# Side-chain changes in a minibinder for 8-oxo-dGTP diphosphatase

The target was 8-oxo-dGTP diphosphatase from Pseudonocardiaceae, possibly a single domain of it.

Target sequence: MHLAEMADLARQDAADGVEQQIVAALVDVDGRVLLLRRCAGDSRGGEWEFPGGKVDPGEDLNTALHREVREETGLRITGIADYLGSFDYTTASGRFNRQHTWSVRVEPVGEVRLTEHDAHTWVAKADEVPLSPDLAAILEKHLGPVL

Starting binder: LERLRRALRRMSDEEVERLYHRVAREKRRLFREKAPAAEQDAVRAILAVVAEEYQFRRMEAYYRRVFGRRYRQ

Predicted structure:
């Protein structure tokens, strides 16, 4: 089901010349969505984002999605619900990246445990923290427009 | 590349956006076609500078619209 759709996305990414695929998870618990804040010393420090990251060489999108959420938050994805779309961006080094985002269900076996981020928060609206326009659009697609 | 940055700051938002997408398309074409590394590196350098300005303008427009204040990088 989702695996076939993810395989189609990967083929399109290759056809489009995507140099790095990014996967991201919109973790929704009771209408509140998990966001993580980038460390102050990192590129774009202080900006908020969904859990996620780079797909490794040879890794499929599904495996990368599960791995990144587990690594960054300690949460385990128990189901993938909706594909929320993609957006493209150019890195500081000029590479062409594409992020794919899915809404997911998770099992918390404890508190969110951060490894690469310095804060987390749960939001019900896209204007609660500073987000890029691309991320805000995805969040609004899931939660509904702010106004 | 500093001259390019100065030129970009004088361009309208629409002009920057069009330039970004044009350079991005060229970069992707060269990558797909496996063009020589030097050619790809040259376009990548240009794209990085143009993308920096384009992304700043997108963030600035978003912050003004949603938060009523300017974006700070």
């Amino acid at each position: 089901m989702h695996l076939a759709e993810m395989a189609d996305l990967a083929r399109q990414d290759a056809a489009d010349g995507v140099e790095q695929q990014i996967v991201a998870a919109l973790v929704d618990v009771d209408g509140r969505v998990l966001l993580l804040r980038r460390c102050a010393g990192d590129s774009r420090g202080g900006e908020w984002e969904f859990p996620g990251g780079k797909v490794d060489p040879g890794e499929d999108l599904n495996t990368a999605l599960h791995r990144e959420v587990r690594e960054e938050t300690g949460l385990r994805i128990t189901g993938i619900a909706d594909y929320l779309g993609s957006f493209d961006y150019t890195t500081a080094s000029g590479r062409f990246n594409r992020q794919h985002t899915w809404s997911v269900r998770v099992e918390p076996v404890g508190e969110v445990r951060l490894t690469e981020h310095d804060a987390h928060t749960w939001v019900a609206k896209a204007d609660e923290v500073p987000l890029s326009p691309d991320l805000a659009a995805i969040l609004e697609k899931h939660l509904g427009p702010v106004l | 590349l500093e001259r390019l940055r100065r030129a970009l700051r004088r361009m309208s938002d629409e002009e920057v956006e069009r330039l970004y997408h044009r350079v991005a398309r060229e970069k992707r074409r060269l990558f797909r076609e496996k063009a020589p590394a030097a050619e790809q590196d040259a376009v990548r350098a240009i794209l990085a500078v143009v993308a920096e300005e384009y992304q700043f303008r997108r963030m600035e427009a978003y912050y003004r619209r949603v938060f009523g204040r300017r974006y700070r990088q």

All structures and binding outcomes here were computed rather than measured.

## Around the target's Glu19, Thr90 and Phe96

K27L replaced Lys27 in the binder's second helix, which formed a salt bridge with the target's Glu19. In silico, affinity declined relative to the starting design, the current lead. The mutant had no reliable pose. The lost charge need not have been the cause, as a bulky, oily leucine may simply have fitted poorly beside this acidic loop.

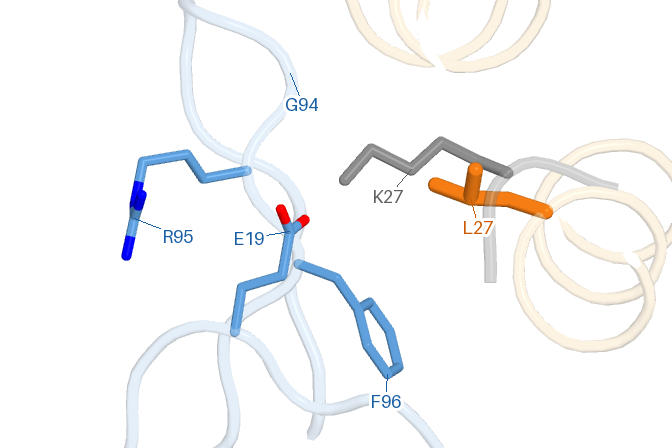
K27L near the target's Glu19 and Phe96, with the old side chain gray, the new one orange and target residues blue. In every panel, a dashed line is a polar contact in that particular model; only those that persist from model to model count as bonds in the text.

L47N changed third-helix Leu47, which rested on the target's strand residue Thr90. This form of the binder was predicted to grip less tightly and could not be placed with confidence. A polar amide probably covered the threonine's methyl group less well than leucine.

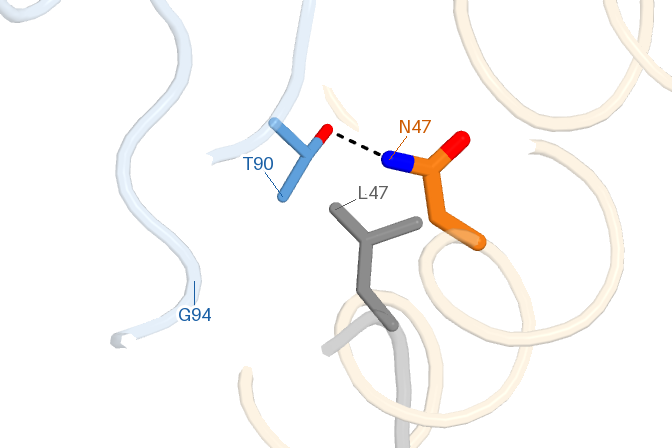
L47N beside the target's Thr90 and Gly94.

R28Y altered second-helix Arg28, which lay against the target's Phe96. The mutant's modelled binding underperformed the current lead, and its pose was uncertain. A rigid ring may have been unable to follow the surface as arginine's flexible chain did.

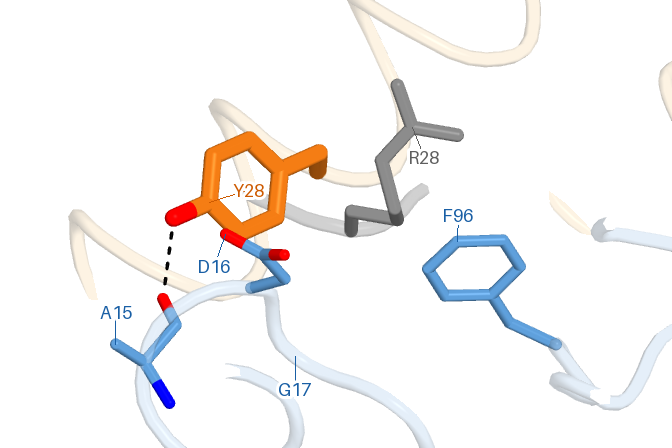
R28Y near the target's Asp16, Gly17 and Phe96.

R32Y, one turn along, replaced an arginine that only grazed the target's Ala15 and Asp16. Predicted affinity was lower than the current lead's, and no dependable pose emerged. Such faint original contacts did not explain the decline.

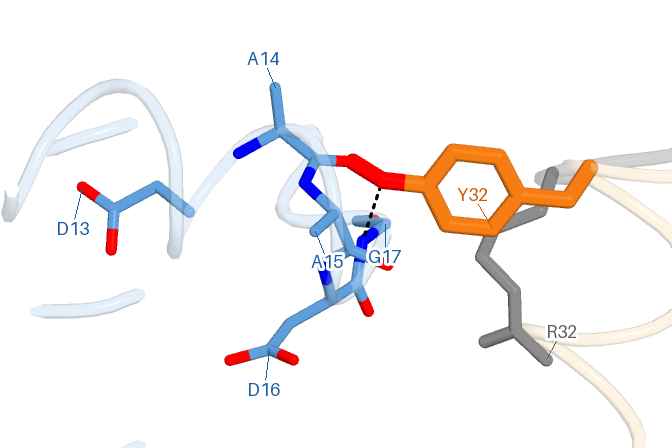
R32Y near the target's Ala15 and Asp16.

R44L removed third-helix Arg44, which paired with the target's Glu19, leaned on Ser93 and Gly94, and sat near the like-charged Arg95. The computed outcome was a loss of binding, with no trustworthy pose. The salt bridge and packing were probably worth more than any relief from repulsion.

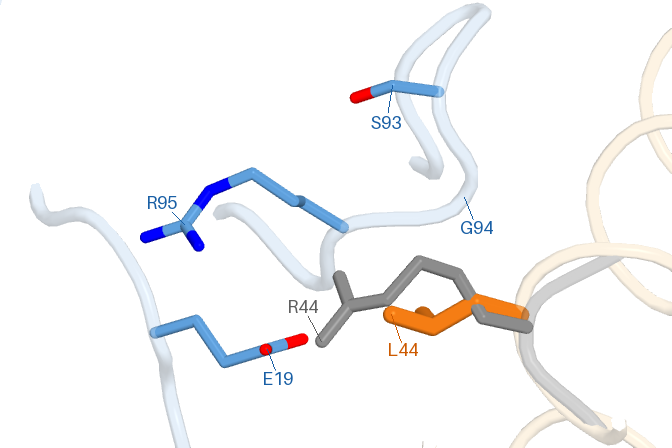
R44L, laid onto the earlier design's pose, near the target's Glu19, Ser93, Gly94 and Arg95.

## Along the binder's third helix

Y62F took the hydroxyl from Tyr62, which packed against Pro133 and Ala136 in a target helix. In silico, affinity fell below the current lead's, and the pose was unresolved. The hydroxyl seemed to matter, although the original packing contacts did not show why.

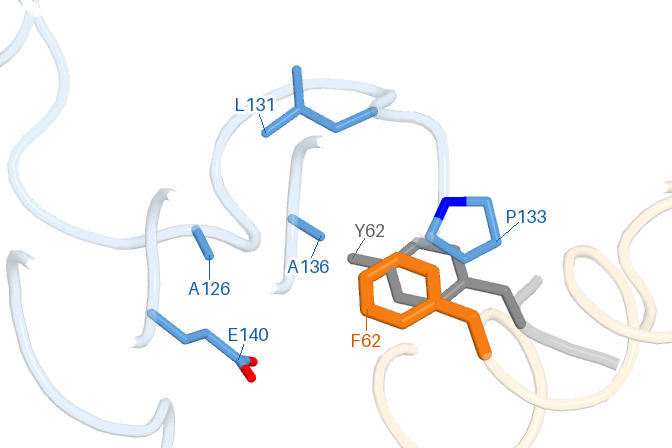
Y62F near the target's Pro133, Ala136 and Glu140.

M59R replaced Met59, which touched the target's Ser132 and Pro133. This form was predicted to grip the target more tightly. Arg59 made a salt bridge with the target's Glu47, suggesting that a long, positive side chain could reach a partner that methionine could not use. The mutant became the current lead.

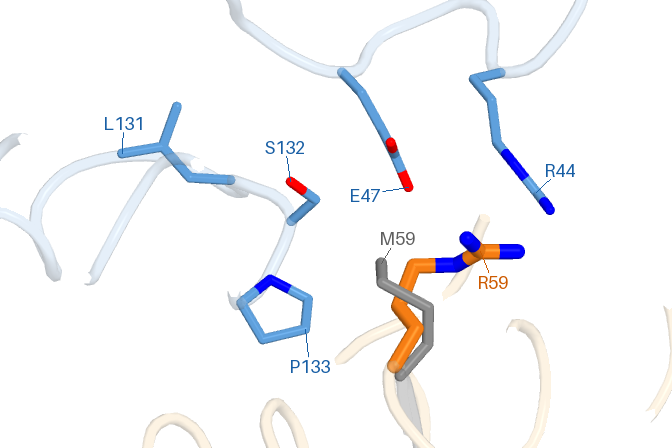
M59R near the target's Glu47, Ser132 and Pro133.

A37E changed Ala37, which had no persistent contact with the target. The mutant's modelled binding outperformed the current lead. Glu37 made no lasting contact either, and the binder's Phe67 lost its packing on the target's Pro130, so the contacts did not explain the gain. Glutamate near the start of a helix can stabilize it, which was one possibility. The current lead now carried M59R/A37E.

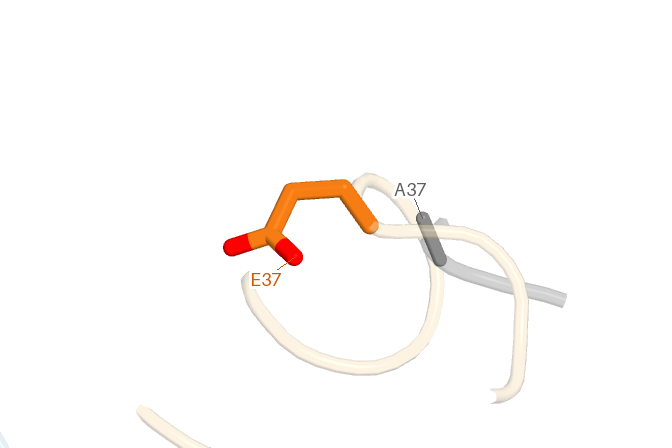
A37E, with no target residue close enough to be drawn.

L47N was tried again in this background, replacing the leucine on the target's Thr90. Predicted affinity was far lower than the current lead's, and the pose was once more unreliable. The accumulated changes apparently could not make up for the missing hydrophobic contact.

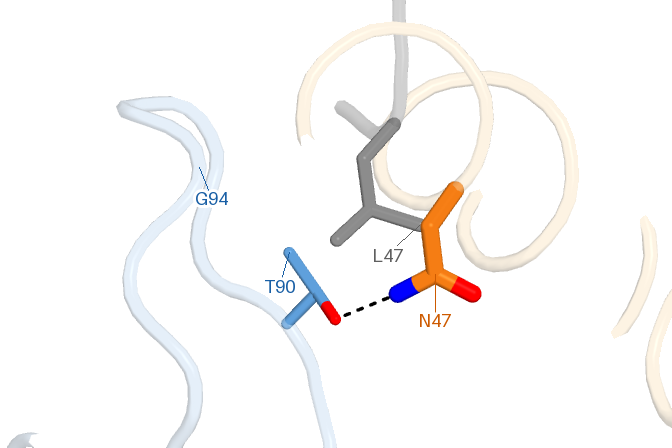
L47N in the M59R/A37E binder, beside the target's Thr90 and Gly94.

L47S put serine in place of the same leucine against the target's Thr90. The computed outcome was a large loss of binding, with no convincing placement. Both polar substitutes thus pointed to a need for nonpolar bulk here.

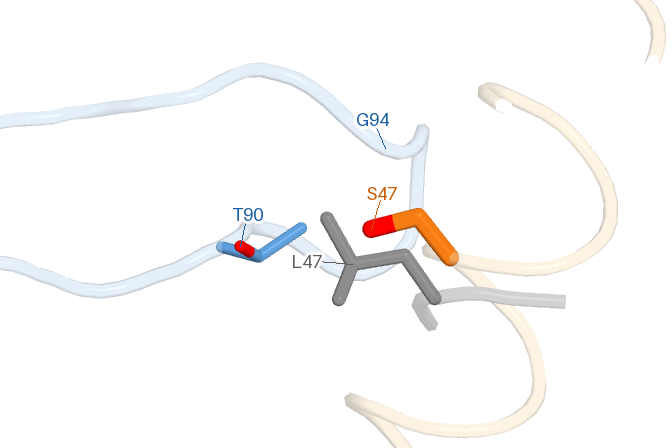
L47S beside the target's Thr90 and Gly94.

## Facing the target's Thr90 and Gly94 strands

Y20S shortened the binder's second-helix Tyr20, which hydrogen-bonded to the target's Thr90. In silico, affinity declined sharply relative to the current lead, and the pose was left in doubt. Serine retained a hydroxyl but was probably too short to deliver it to the threonine.

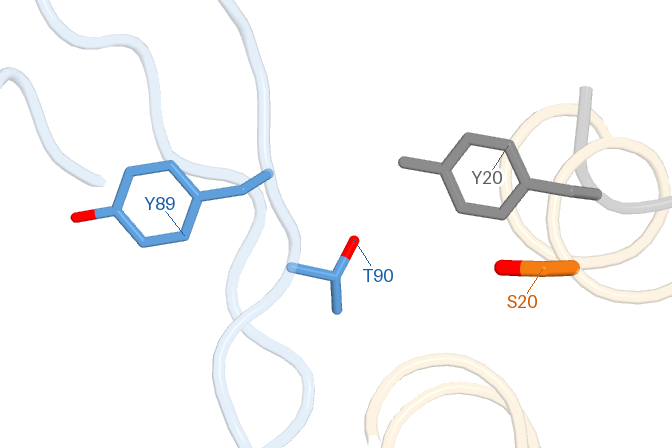
Y20S near the target's Tyr89 and Thr90.

K27S returned to the binder's Lys27 and its salt bridge with the target's Glu19. This form was predicted to grip far more tightly. Ser27 only brushed the target's Gly94, but the binder's Ala24 gained packing on Phe96, and its Arg44 traded contact with Ser93 for Arg95. A small side chain may have let the helix settle closer, which leucine, tried in the starting background, would not have allowed. M59R/A37E/K27S became the current lead.

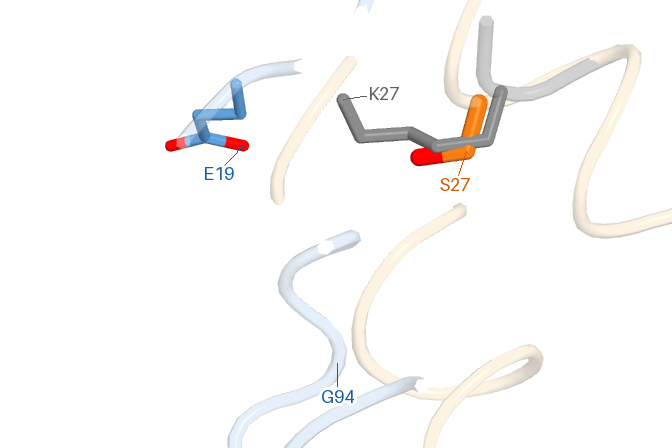
K27S near the target's Glu19 and Gly94.

L47F enlarged the binder's Leu47, which sat on the target's Thr90. The mutant's modelled binding paralleled the current lead's. Phe47 kept that contact and also reached the target's Gly94 and Phe96. However, the binder's Ala24 left Phe96, while its Arg28 lost a hydrogen bond to the backbone of the target's Asp16 and came near the like-charged Arg98. Gains and losses plausibly cancelled, and leucine was retained.

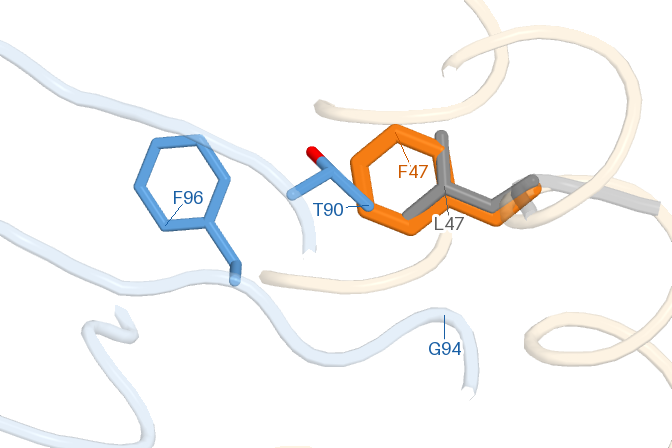
L47F near the target's Thr90, Gly94 and Phe96.

Y20F kept the ring of the binder's Tyr20 but removed the hydroxyl that bonded to the target's Thr90. Predicted affinity was much lower than the current lead's. Phe20 scarcely reached Thr90. The binder's Arg32 gained contact with the target's Gly17, but Arg59 lost its salt bridge to Glu47, and Tyr63 came away from Pro130 and Leu131. Taken with Y20S, this suggested that both reach and hydroxyl were needed to hold the binder in register.

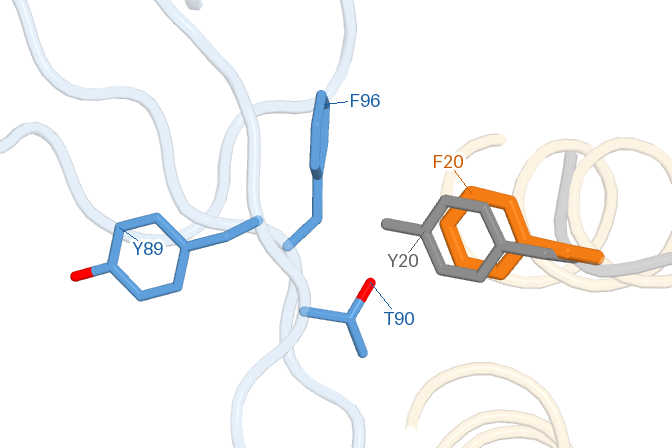
Y20F near the target's Tyr89, Thr90 and Phe96.

## Against the target's Pro133 helix

Y62M gave a flexible chain to the binder's position 62, where tyrosine covered the target's Pro133 and Ala136. The computed outcome was a large loss of binding against the current lead. Met62 touched Leu131 and Pro133 but not Ala136. The binder's Tyr63 lost its packing and backbone hydrogen bond with Leu131, and its Ala24 slipped off Phe96. Since phenylalanine had also fallen short, hydrophobicity alone seemed insufficient here.

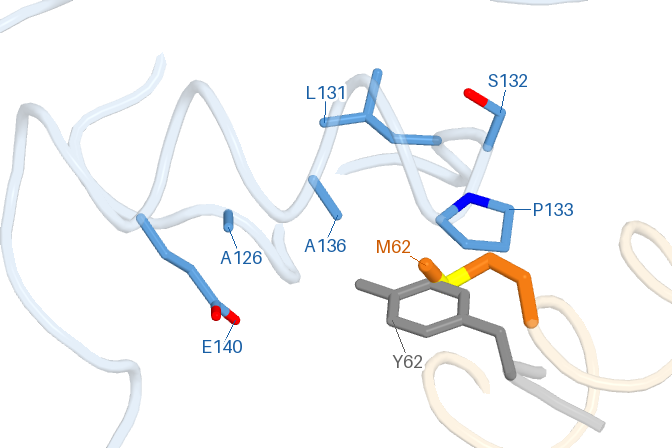
Y62M near the target's Leu131, Pro133 and Ala136.

R58L replaced third-helix Arg58, which lay on the target's Pro133 and formed a salt bridge with Asp134. In silico, affinity declined relative to the current lead. Leu58 made only glancing contact with Pro133. The binder's Arg59 picked up packing on that proline, while its Ala24 lost Phe96. Leucine likely lacked both the length and the charge this site rewarded.

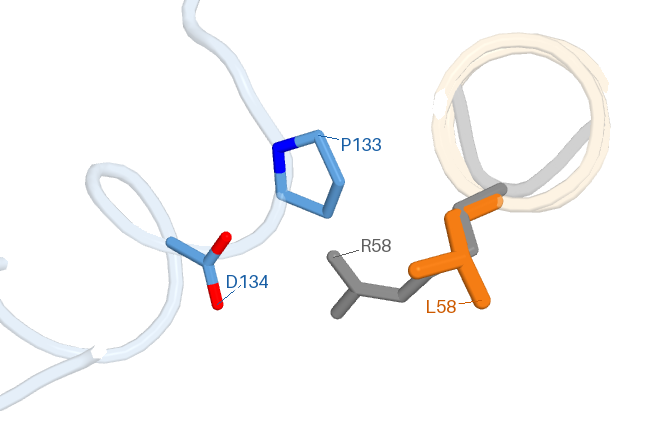
R58L near the target's Pro133 and Asp134.

## The interface as a whole

The best design carried K27S/A37E/M59R. It was predicted to bind far better than the starting binder, and its interface was modelled with confidence.

Final binder: LERLRRALRRMSDEEVERLYHRVARESRRLFREKAPEAEQDAVRAILAVVAEEYQFRRREAYYRRVFGRRYRQ

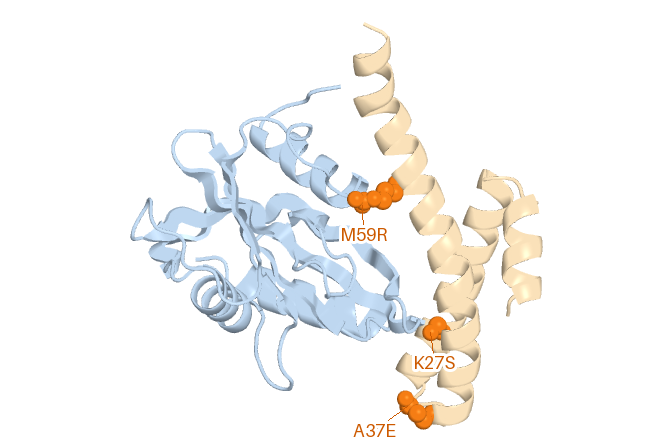
The whole final complex, with the target pale blue, the binder pale orange and side chains that differ from the start as orange spheres.

Around the target's Thr90, the predictions favored tyrosine at binder position 20 for its hydrogen bond and a sizeable hydrophobe, leucine or phenylalanine, at 47. Near the target's Glu19 and Phe96, they favored arginines at 28 and 44 and a small serine at 27, which apparently made room for Ala24 to pack. Along the binder's third helix, they favored Arg58 and Arg59 opposite the target's Asp134 and Glu47, and Tyr62 over its Pro133 and Ala136. Binder Glu37 was also preferred, for reasons the contacts left open.

The predictions argued against small polar side chains at binder position 47, leucine at 27, 44 or 58, tyrosine at 28 or 32, and giving up either Tyr20 or Tyr62, even for phenylalanine.